Editing a minibinder against an NTP transferase domain

The surface this binder covers is the exposed edge of a beta sheet, flanked by helices and a charged loop, on a bacterial NTP transferase domain-containing protein. The 81-residue minibinder lays its fourth strand along that edge, with its second helix alongside. All structures and outcomes here are computed predictions about the interface, not measurements.

Target sequence: MKAIILAAGKGSRLGEYTKGNPKCLLRLGNETVLEREIRLLQEAGISRRDIYVVGGYKHEMLENIAPNMIVNMEYDKKDNSYSLGLALQTVYDDDVLILDADLCFDRELLEEIIDYPQKNVLLSKVSNDLEESTGIVTSEDGMVQAIGKKYQNTGFVYISIFKVGRETILSFRDALLSERSEKTWYPLAITEICKDYKFFNLTTKKRWHEIDFVEDYLETIELFQLGEKR

Starting binder: MGIFKLNSKKIAEKFLNYPPTDEPFIKEFENEDGNILIIERVGYKATIFVRVGDKSTLYFFDLSDEKQREAFKKTLERIIE

Co-folded model of the target and the binder:
């Protein structure tokens, strides 16, 4: 299995905490968000040489951290759909685990999705109502029908980690690189390919937090006990 | 980097001035330490791949955009220097 970390985000809503640097360089104790994600992927059994980081904004600052970096030089004009599509032009010969570079979690969360028997899997939490969340619409048999922010109160909130099987990658890549998707967030492409490929919704109860606002960062530090002991 | 002993401006101009055809235009370089530089253009799309030690970077450019053409030059200069 290979892994792709989407690390192109500026973190503009994090104020002075980023100091104008990429969001993935925020400190989580003695390491950055990006360093933590790479370390946890390796601990979960993904070789360092099989970890790819998609950079954009100030990608030069990631050069000493990333084992393999993919840089979309159009990051100002194209959204993460396009950047992921470019990465899948290179990373297509194995199953792939894909995650955003603004997350904090434990190794056990990665193991749940890595070890899951199905190849096309969205990771989620059971939730009743969260504003600004990305909802997953499922059929009665647990198959994903759609994913996006417009789907509210579905009972499932996408947590920005998913797996795509090798046989699905080419169709997913083509959807990501399409003119409809290139200026959008990658869940649109997932919804499109769900018409032809079975995706499963996997729920987790493991610790997880995203870091998008200052409050998220402070909550993450408290939840993972990173501020007092590092 | 300077590690490829190449003229970055001359190489960049060769790719920037190459006709935007469907035929791949590729140049590959390896130095004495086993470091690799591969540059490719197909149509208006260009890539720069560099491997130094155990790290690699693959850059994607759209050479139909003037800012991207300048970024292509600067990226090669930084890698080769």
């Amino acid at each position: 299995m290979k892994a792709i970390i989407l690390a192109a985000g500026k973190g503009s809503r994090l104020g002075e905490y980023t100091k104008g640097n990429p969001k993935c360089l925020l400190r989580l104790g003695n390491e950055t968000v990006l360093e933590r994600e790479i370390r946890l992927l390796q601990e979960a059994g993904i070789s360092r040489r099989d970890i790819y980081v998609v950079g954009g904004y100030k990608h030069e600052m990631l050069e000493n951290i990333a084992p393999n970096m993919i840089v979309n030089m159009e990051y100002d004009k194209k959204d993460n759909s396009y950047s992921l599509g470019l990465a899948l032009q290179t990373v297509y010969d194995d199953d792939v685990l894909i995650l955003d570079a603004d997350l904090c979690f434990d190794r056990e969360l990665l193991e749940e999705i890595i070890d899951y028997p199905q190849k096309n899997v969205l990771l989620s939490k059971v939730s009743n109502d969260l504003e600004e969340s990305t909802g997953i619409v499922t059929s009665e048999d647990g198959m994903v029908q759609a994913i996006g922010k417009k789907y509210q109160n579905t009972g499932f909130v996408y947590i920005s980690i998913f797996k795509v099987g090798r046989e699905t990658i080419l169709s997913f890549r083509d959807a990501l690189l399409s003119e409809r998707s290139e200026k959008t967030w990658y869940p649109l492409a997932i919804t499109e390919i769900c018409k032809d490929y079975k995706f499963f919704n996997l729920t987790t109860k493991k610790r997880w937090h995203e870091i998008d606002f200052v409050e998220d960062y402070l909550e993450t530090i408290e939840l993972f006990q990173l501020g007092e002991k590092r | 980097m300077g590690i490829f002993k190449l003229n970055s401006k001359k190489i960049a101009e060769k790719f920037l001035n190459y006709p935007p055809t469907d035929e791949p235009f590729i140049k590959e370089f390896e130095n004495e330490d086993g470091n690799i530089l591969i540059i490719e253009r197909v149509g208006y799309k260009a890539t720069i791949f560099v491997r130094v030690g155990d790290k690699s970077t693959l850059y994607f450019f759209d050479l139909s955009d003037e800012k991207q053409r300048e970024a292509f030059k600067k990226t090669l200069e930084r890698i080769i220097e």

Each step edits the best design so far, and edit names always refer to binder residues.

Is p.Gln68Asn likely to strengthen binding? Gln68, in the binder's second helix, hydrogen-bonds to the backbone of target Met73 and rests against Met73 and Glu74. No, the prediction is neutral. Asparagine loses the Glu74 contact but keeps both interactions with Met73, so a shorter amide seems sufficient.

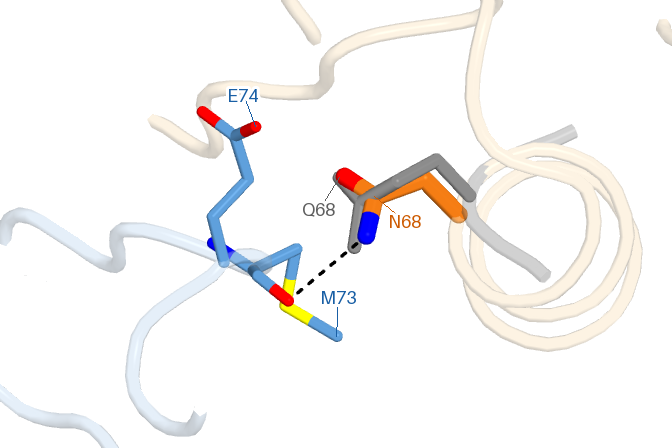
The p.Gln68Asn edit, with the old side chain gray, the new one orange, and target Met73 and Glu74 blue. Each close-up shows one of several predicted models, with close polar atoms joined by dashes; the text counts only contacts that most of the models share.

Does p.Phe60Ile + p.Arg78Gln strengthen, weaken or preserve binding? Phe60, on the fourth strand, lies against target Ile70 and Leu86, while Arg78, on the helix, forms a salt bridge with target Glu63. It weakens binding, by this estimate. Ile60 keeps the backbone bonds and Leu86 but loses Ile70, and Gln78 has no lasting partner. Poorer coverage of the hydrophobic patch may be the cost, though neither edit is isolated.

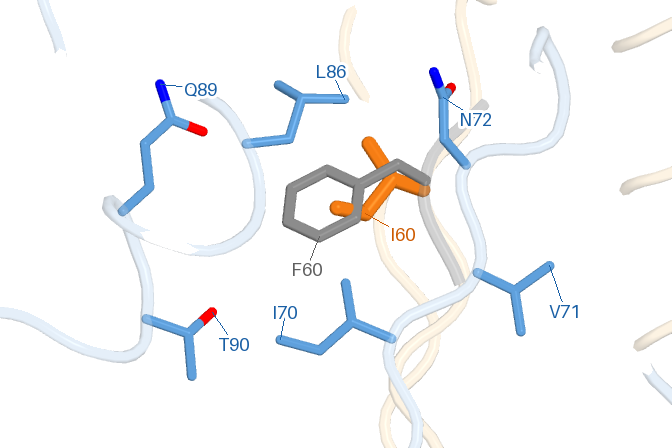
The p.Phe60Ile edit near target Ile70, Leu86 and Gln89.

What is the effect of p.Phe60Tyr, which adds a hydroxyl to the ring touching target Ile70 and Leu86? Neutral: predicted binding is about the same. Packing and backbone bonds persist, suggesting that either ring serves.

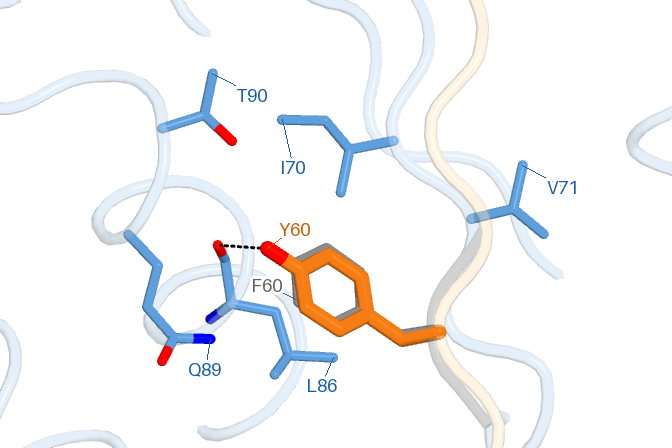
The p.Phe60Tyr edit near target Ile70, Leu86 and Gln89.

Is p.Asp62Asn likely to strengthen binding? Asp62, on the fourth strand, sits against the likewise negative target Glu74. Yes, predicted binding improves, and the edit is carried forward. Asn62 stays against Glu74 and hydrogen-bonds to it. A neutral amide of similar size probably turns repulsion into attraction.

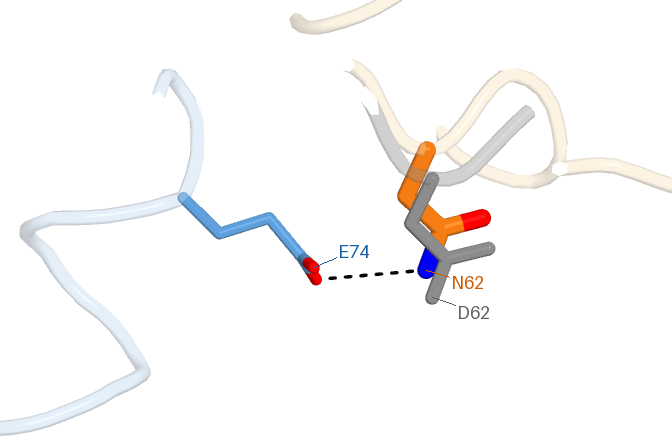
The p.Asp62Asn edit beside target Glu74.

What is the best estimate for p.Gln68Glu + p.Arg78Lys? Gln68 holds target Met73, and Arg78 pairs with target Glu63. Binding is predicted to weaken. Lys78 keeps the salt bridge, but Glu68 cannot donate a hydrogen bond to the Met73 backbone and now touches target Glu74, which loses its bond to binder Asn62. Returning an acid to this neighbourhood is the likely problem.

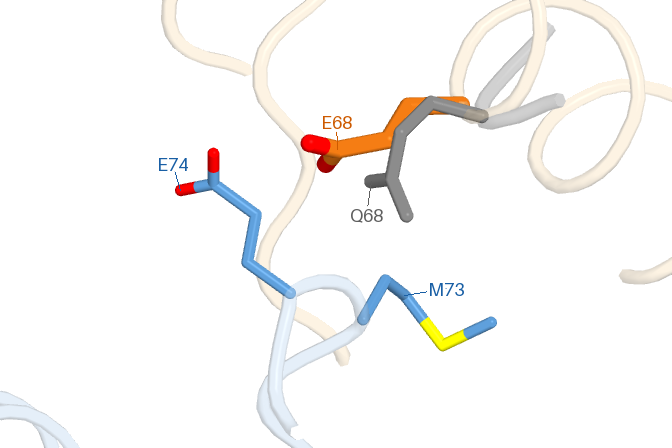
The p.Gln68Glu edit beside target Met73 and Glu74.

How does p.Phe60Tyr + p.Arg78Lys affect binding? The old residues meet the target's Ile70 and Leu86 patch and its Glu63, respectively. The computed effect is neutral. These contacts survive the conservative swaps, and a new hydrogen bond from Tyr60 to target Gln89 brings no evident gain.

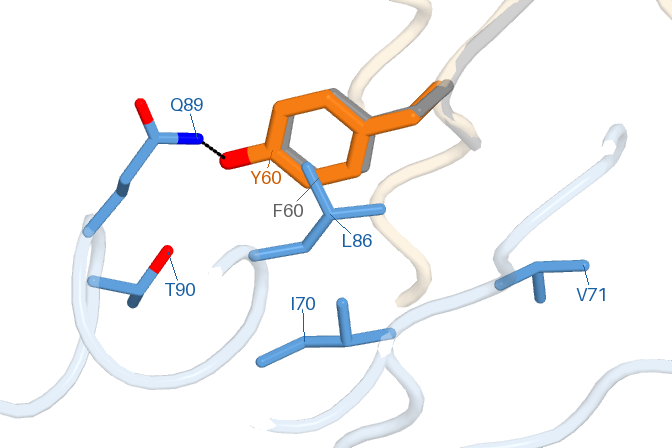
The p.Phe60Tyr edit among target Ile70, Leu86, Gln89 and Thr90.

Is p.Gln68Phe, replacing the amide bonded to the backbone of target Met73, likely to strengthen binding? No, it is predicted to be neutral. The ring gives up that bond but spreads across target Met73, Glu74 and Lys77, which may compensate.

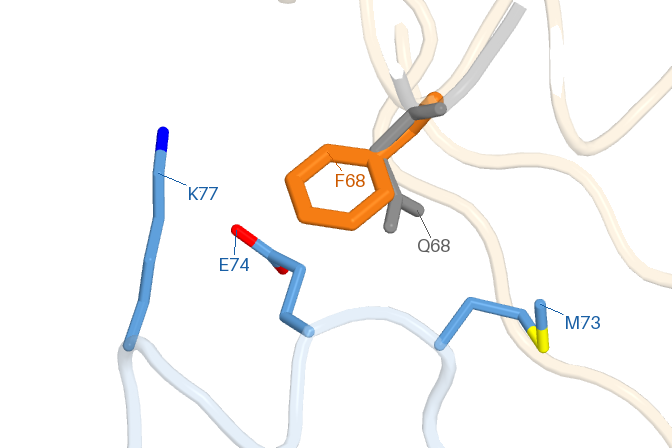
The p.Gln68Phe edit with target Met73, Glu74 and Lys77.

Does p.Arg78Glu, reversing the charge that pairs with target Glu63, strengthen, weaken or preserve binding? It preserves it, by this estimate. Glu78 makes no persistent contact with the target, so the salt bridge appears dispensable.

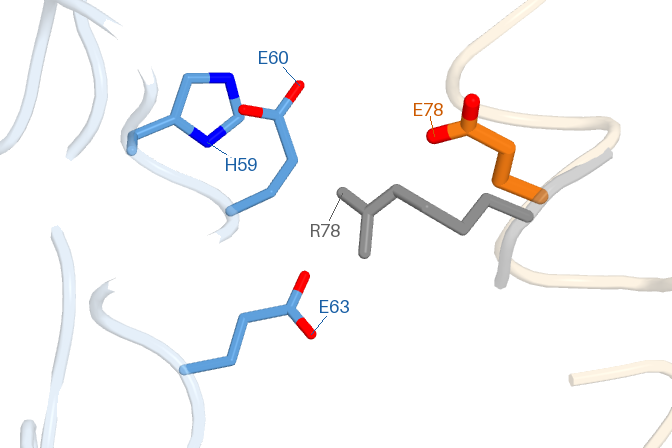
The p.Arg78Glu edit with target His59, Glu60 and Glu63.

What is the effect of p.Phe60Met, which replaces the ring against target Ile70 and Leu86? Neutral: modelled binding hardly moves. Methionine reaches both residues and keeps the backbone bonds. Hydrophobic reach seems to matter more here than aromaticity.

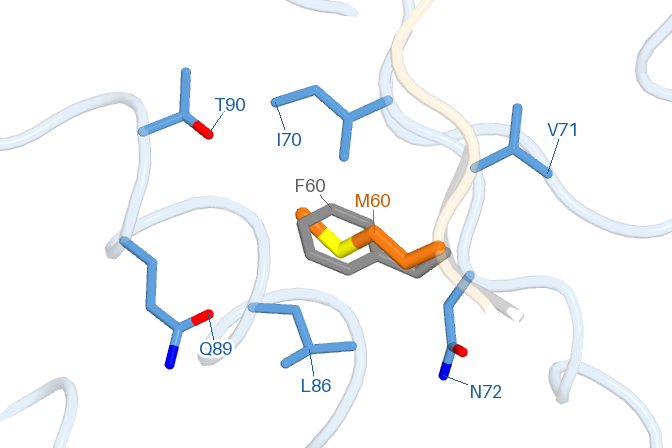
The p.Phe60Met edit near target Ile70, Val71 and Leu86.

Is p.Leu58Glu + p.Asp65Glu likely to strengthen binding? Leu58 pairs its backbone with target Met69 and Val71, and Asp65, in a loop, forms a salt bridge with target Lys77. No, predicted binding is far weaker. The binder shifts position: Glu58 pairs with target Pro67 and Met69, while Glu65 bonds to target Tyr82 and Gln89. A charge on this hydrophobic stretch may upset the strand alignment, though either edit could contribute.

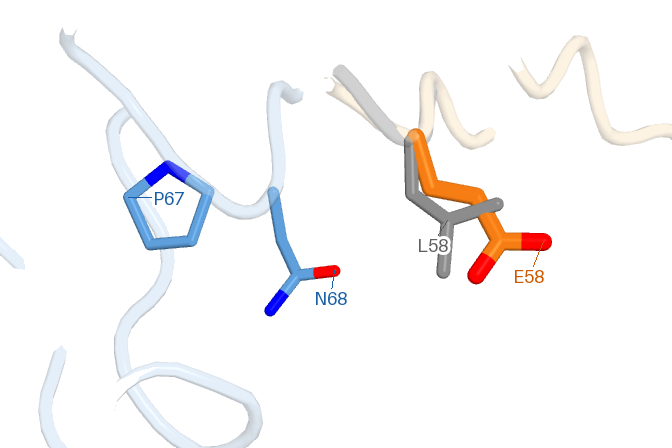
The p.Leu58Glu edit near target Pro67 and Asn68, with the old binder overlaid on the new pose.

What is the best estimate for p.Thr57Ser, which trims a strand residue resting on target Met69? Binding is predicted to hold. Serine only grazes Met69, while binder Tyr59 gains contacts with target Glu63 and Met73, perhaps offsetting a small loss.

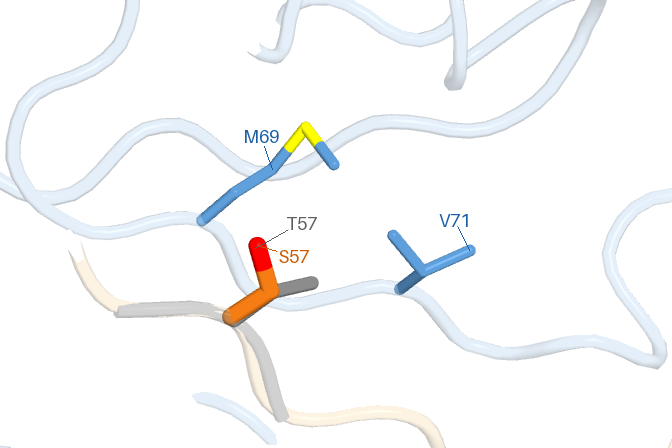
The p.Thr57Ser edit beside target Met69 and Val71.

How does p.Tyr59Lys + p.Phe61Ile affect binding? On the fourth strand, Tyr59 covers target His59 and Val71, and Phe61 covers target Met73. Unfavourably: predicted binding suffers. Lys59 keeps its neighbours and bonds to His59, but Ile61 scarcely reaches Met73. Binder Phe60 loses its backbone bonds to the target, and Asn62 its bond to Glu74, so the two rings may help seat the strand.

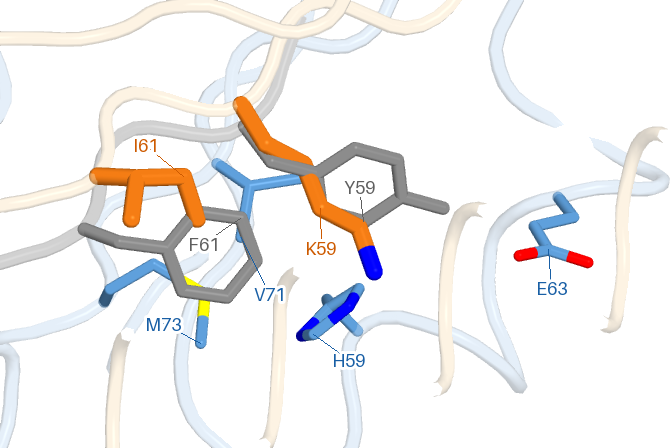
The p.Tyr59Lys + p.Phe61Ile edits with target His59, Glu63, Val71 and Met73.

Is p.Leu58Met + p.Tyr59Ile likely to strengthen binding? Leu58 pairs with the target strand, and Tyr59 touches target His59 and Val71. No, it is predicted to weaken it. Met58 keeps the pairing, but Ile59 trades His59 for target Met73, and binder Lys55 and Gln68 lose bonds to the target backbone. Removing tyrosine is a plausible cause, though not isolated.

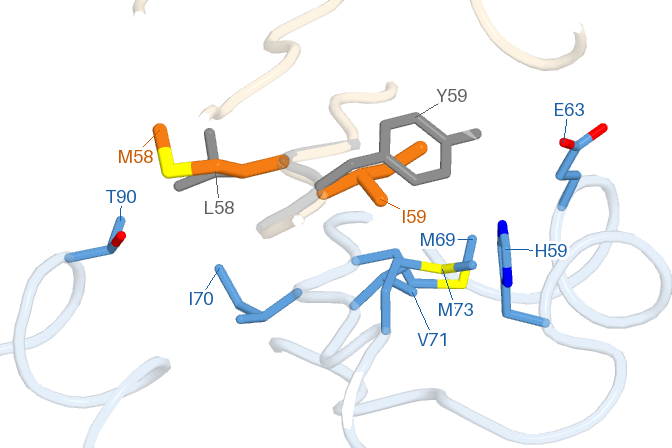
The p.Leu58Met + p.Tyr59Ile edits with target His59, Met69, Val71 and Met73.

Does p.Tyr59Glu + p.Asp65Gln strengthen, weaken or preserve binding? It replaces the ring on target His59 and Val71 and the acid paired with target Lys77. It weakens binding, by this estimate. Glu59 retains only Val71, and Gln65 exchanges the salt bridge for hydrogen bonds to target Glu74 and Lys77. Lost packing or lost charge pairing could be responsible.

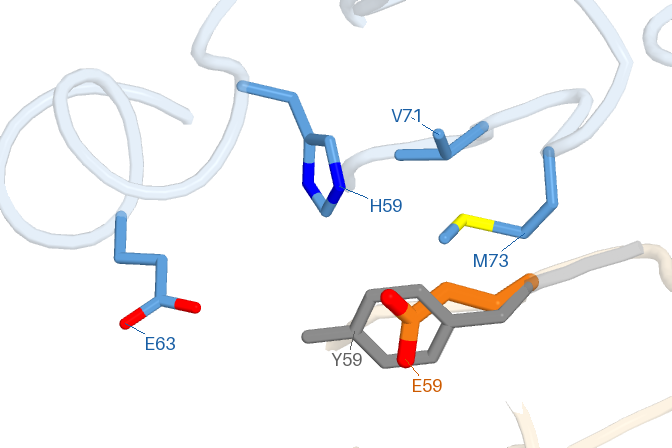
The p.Tyr59Glu edit with target His59, Glu63, Val71 and Met73.

What is the effect of p.Asp54Trp + p.Phe60Tyr? Asp54, in a loop, only brushes target Pro67, while Phe60 covers target Ile70 and Leu86. Favourable: predicted binding improves, and both edits are kept. Trp54 lies across target Arg48, Arg49 and Pro67. Tyr60 bonds to target Gln89, binder Tyr59 bonds to target Glu63, and hydrogen bonds near the loop rearrange. Since Tyr60 was neutral earlier, tryptophan's broad face probably supplies the gain.

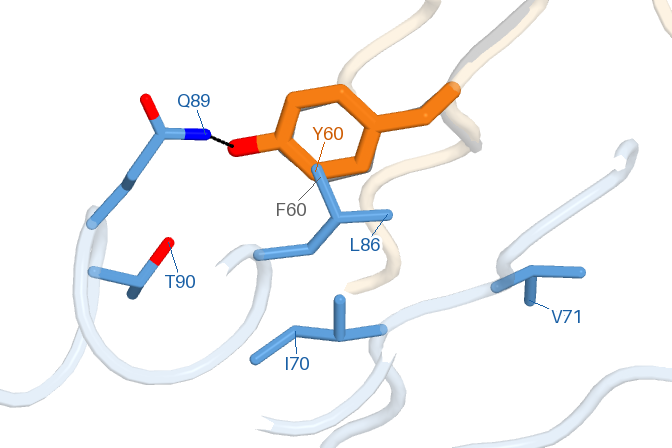
The p.Phe60Tyr edit with target Ile70, Val71, Leu86 and Gln89.

Is p.Tyr59His + p.Gln68Phe likely to strengthen binding? Tyr59 now bonds to target Glu63 and touches Val71, and Gln68 bonds to the backbone of target Met73. No, predicted binding falls sharply. Both bonds vanish, although His59 still touches Val71, Phe68 meets Met73 and Glu74, and binder Lys67 gains a salt bridge to target Asp76. Phe68 alone was tolerated earlier, which casts suspicion on the tyrosine's removal or the combination.

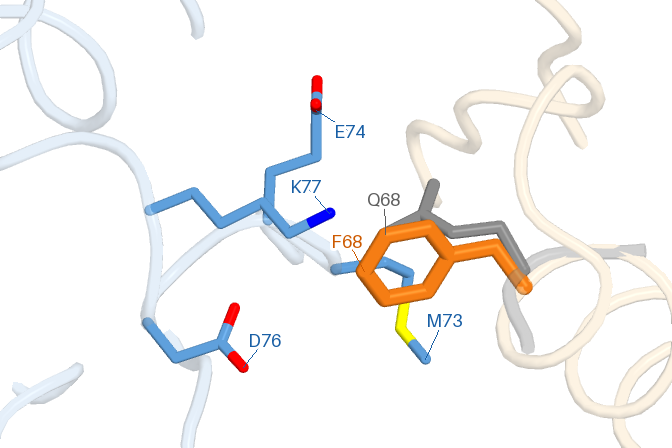
The p.Gln68Phe edit with target Met73, Glu74, Asp76 and Lys77.

What is the best estimate for p.Trp54Phe + p.Ala71Val? Trp54 spans target Arg48, Arg49 and Pro67, while Ala71, on the helix, hardly reaches target Met73. Binding is predicted to weaken. The new valine does settle against Met73, but Phe54 loses both arginines and only skims Pro67. The smaller ring probably cannot span this patch.

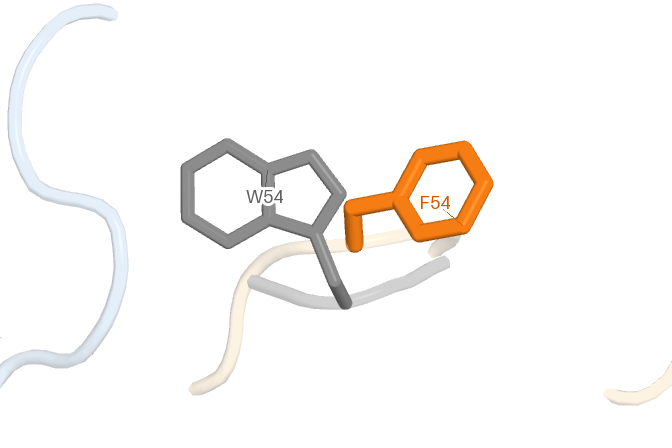
The p.Trp54Phe edit, with the old binder overlaid on the new pose and no target residue near enough to draw.

How does p.Ser56Leu + p.Gln68Asn affect binding? Ser56, on the fourth strand, hydrogen-bonds to target Asn68 and Met69, and binder Gln68 holds target Met73. Favourably: predicted binding improves, and both edits are kept. Leu56 retains its backbone bonds but loses serine's side-chain bond, the new asparagine keeps Met73, and binder Thr57 slips off Met69. The earlier neutral result for p.Gln68Asn hints at leucine as the cause, but the contacts do not explain the gain.

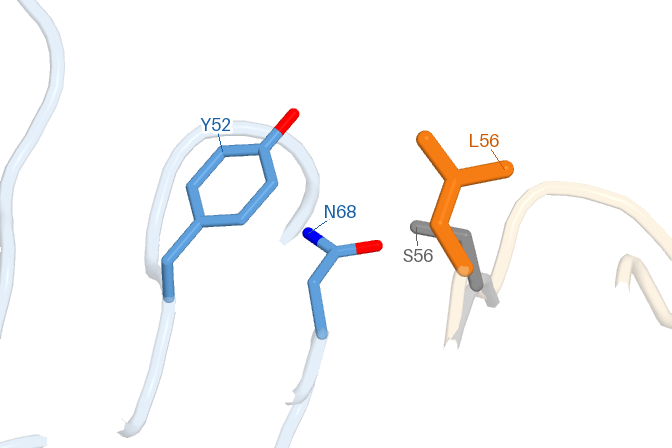
The p.Ser56Leu edit beside target Tyr52 and Asn68.

That step gives the best design overall, p.Asp54Trp + p.Ser56Leu + p.Phe60Tyr + p.Asp62Asn + p.Gln68Asn. Its interface is modelled with confidence, and its predicted binding is far better than the starting design's.

Final binder: MGIFKLNSKKIAEKFLNYPPTDEPFIKEFENEDGNILIIERVGYKATIFVRVGWKLTLYYFNLSDEKNREAFKKTLERIIE

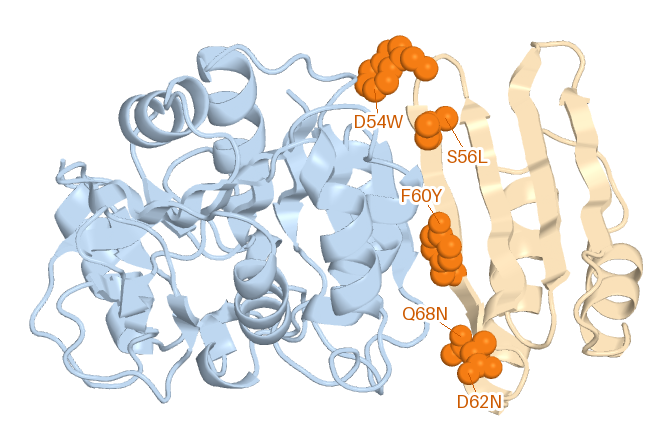
The final complex, with the target pale blue, the binder pale orange and the changed side chains as orange spheres.

Against this target, the predictions favor a binder strand whose positions 56, 58 and 60 pair with the backbone of target Met69, Val71 and Met73. They favor tryptophan at binder position 54 to cover target Arg48, Arg49 and Pro67, and a neutral amide at 62 to bond with target Glu74. Position 60 suits a side chain that reaches both target Ile70 and Leu86, as phenylalanine, tyrosine and methionine do.

They also favor leucine at 56, tried only alongside asparagine at 68, and keeping binder Leu58, Tyr59, Phe61 and Asp65, although those four were changed only in paired edits. Binder positions 57 and 78 are more forgiving, and 68 accepts either amide. The changes to avoid, by these predictions, are acids at 58, 62 or 68 and smaller replacements for the rings at 54, 59 and 61.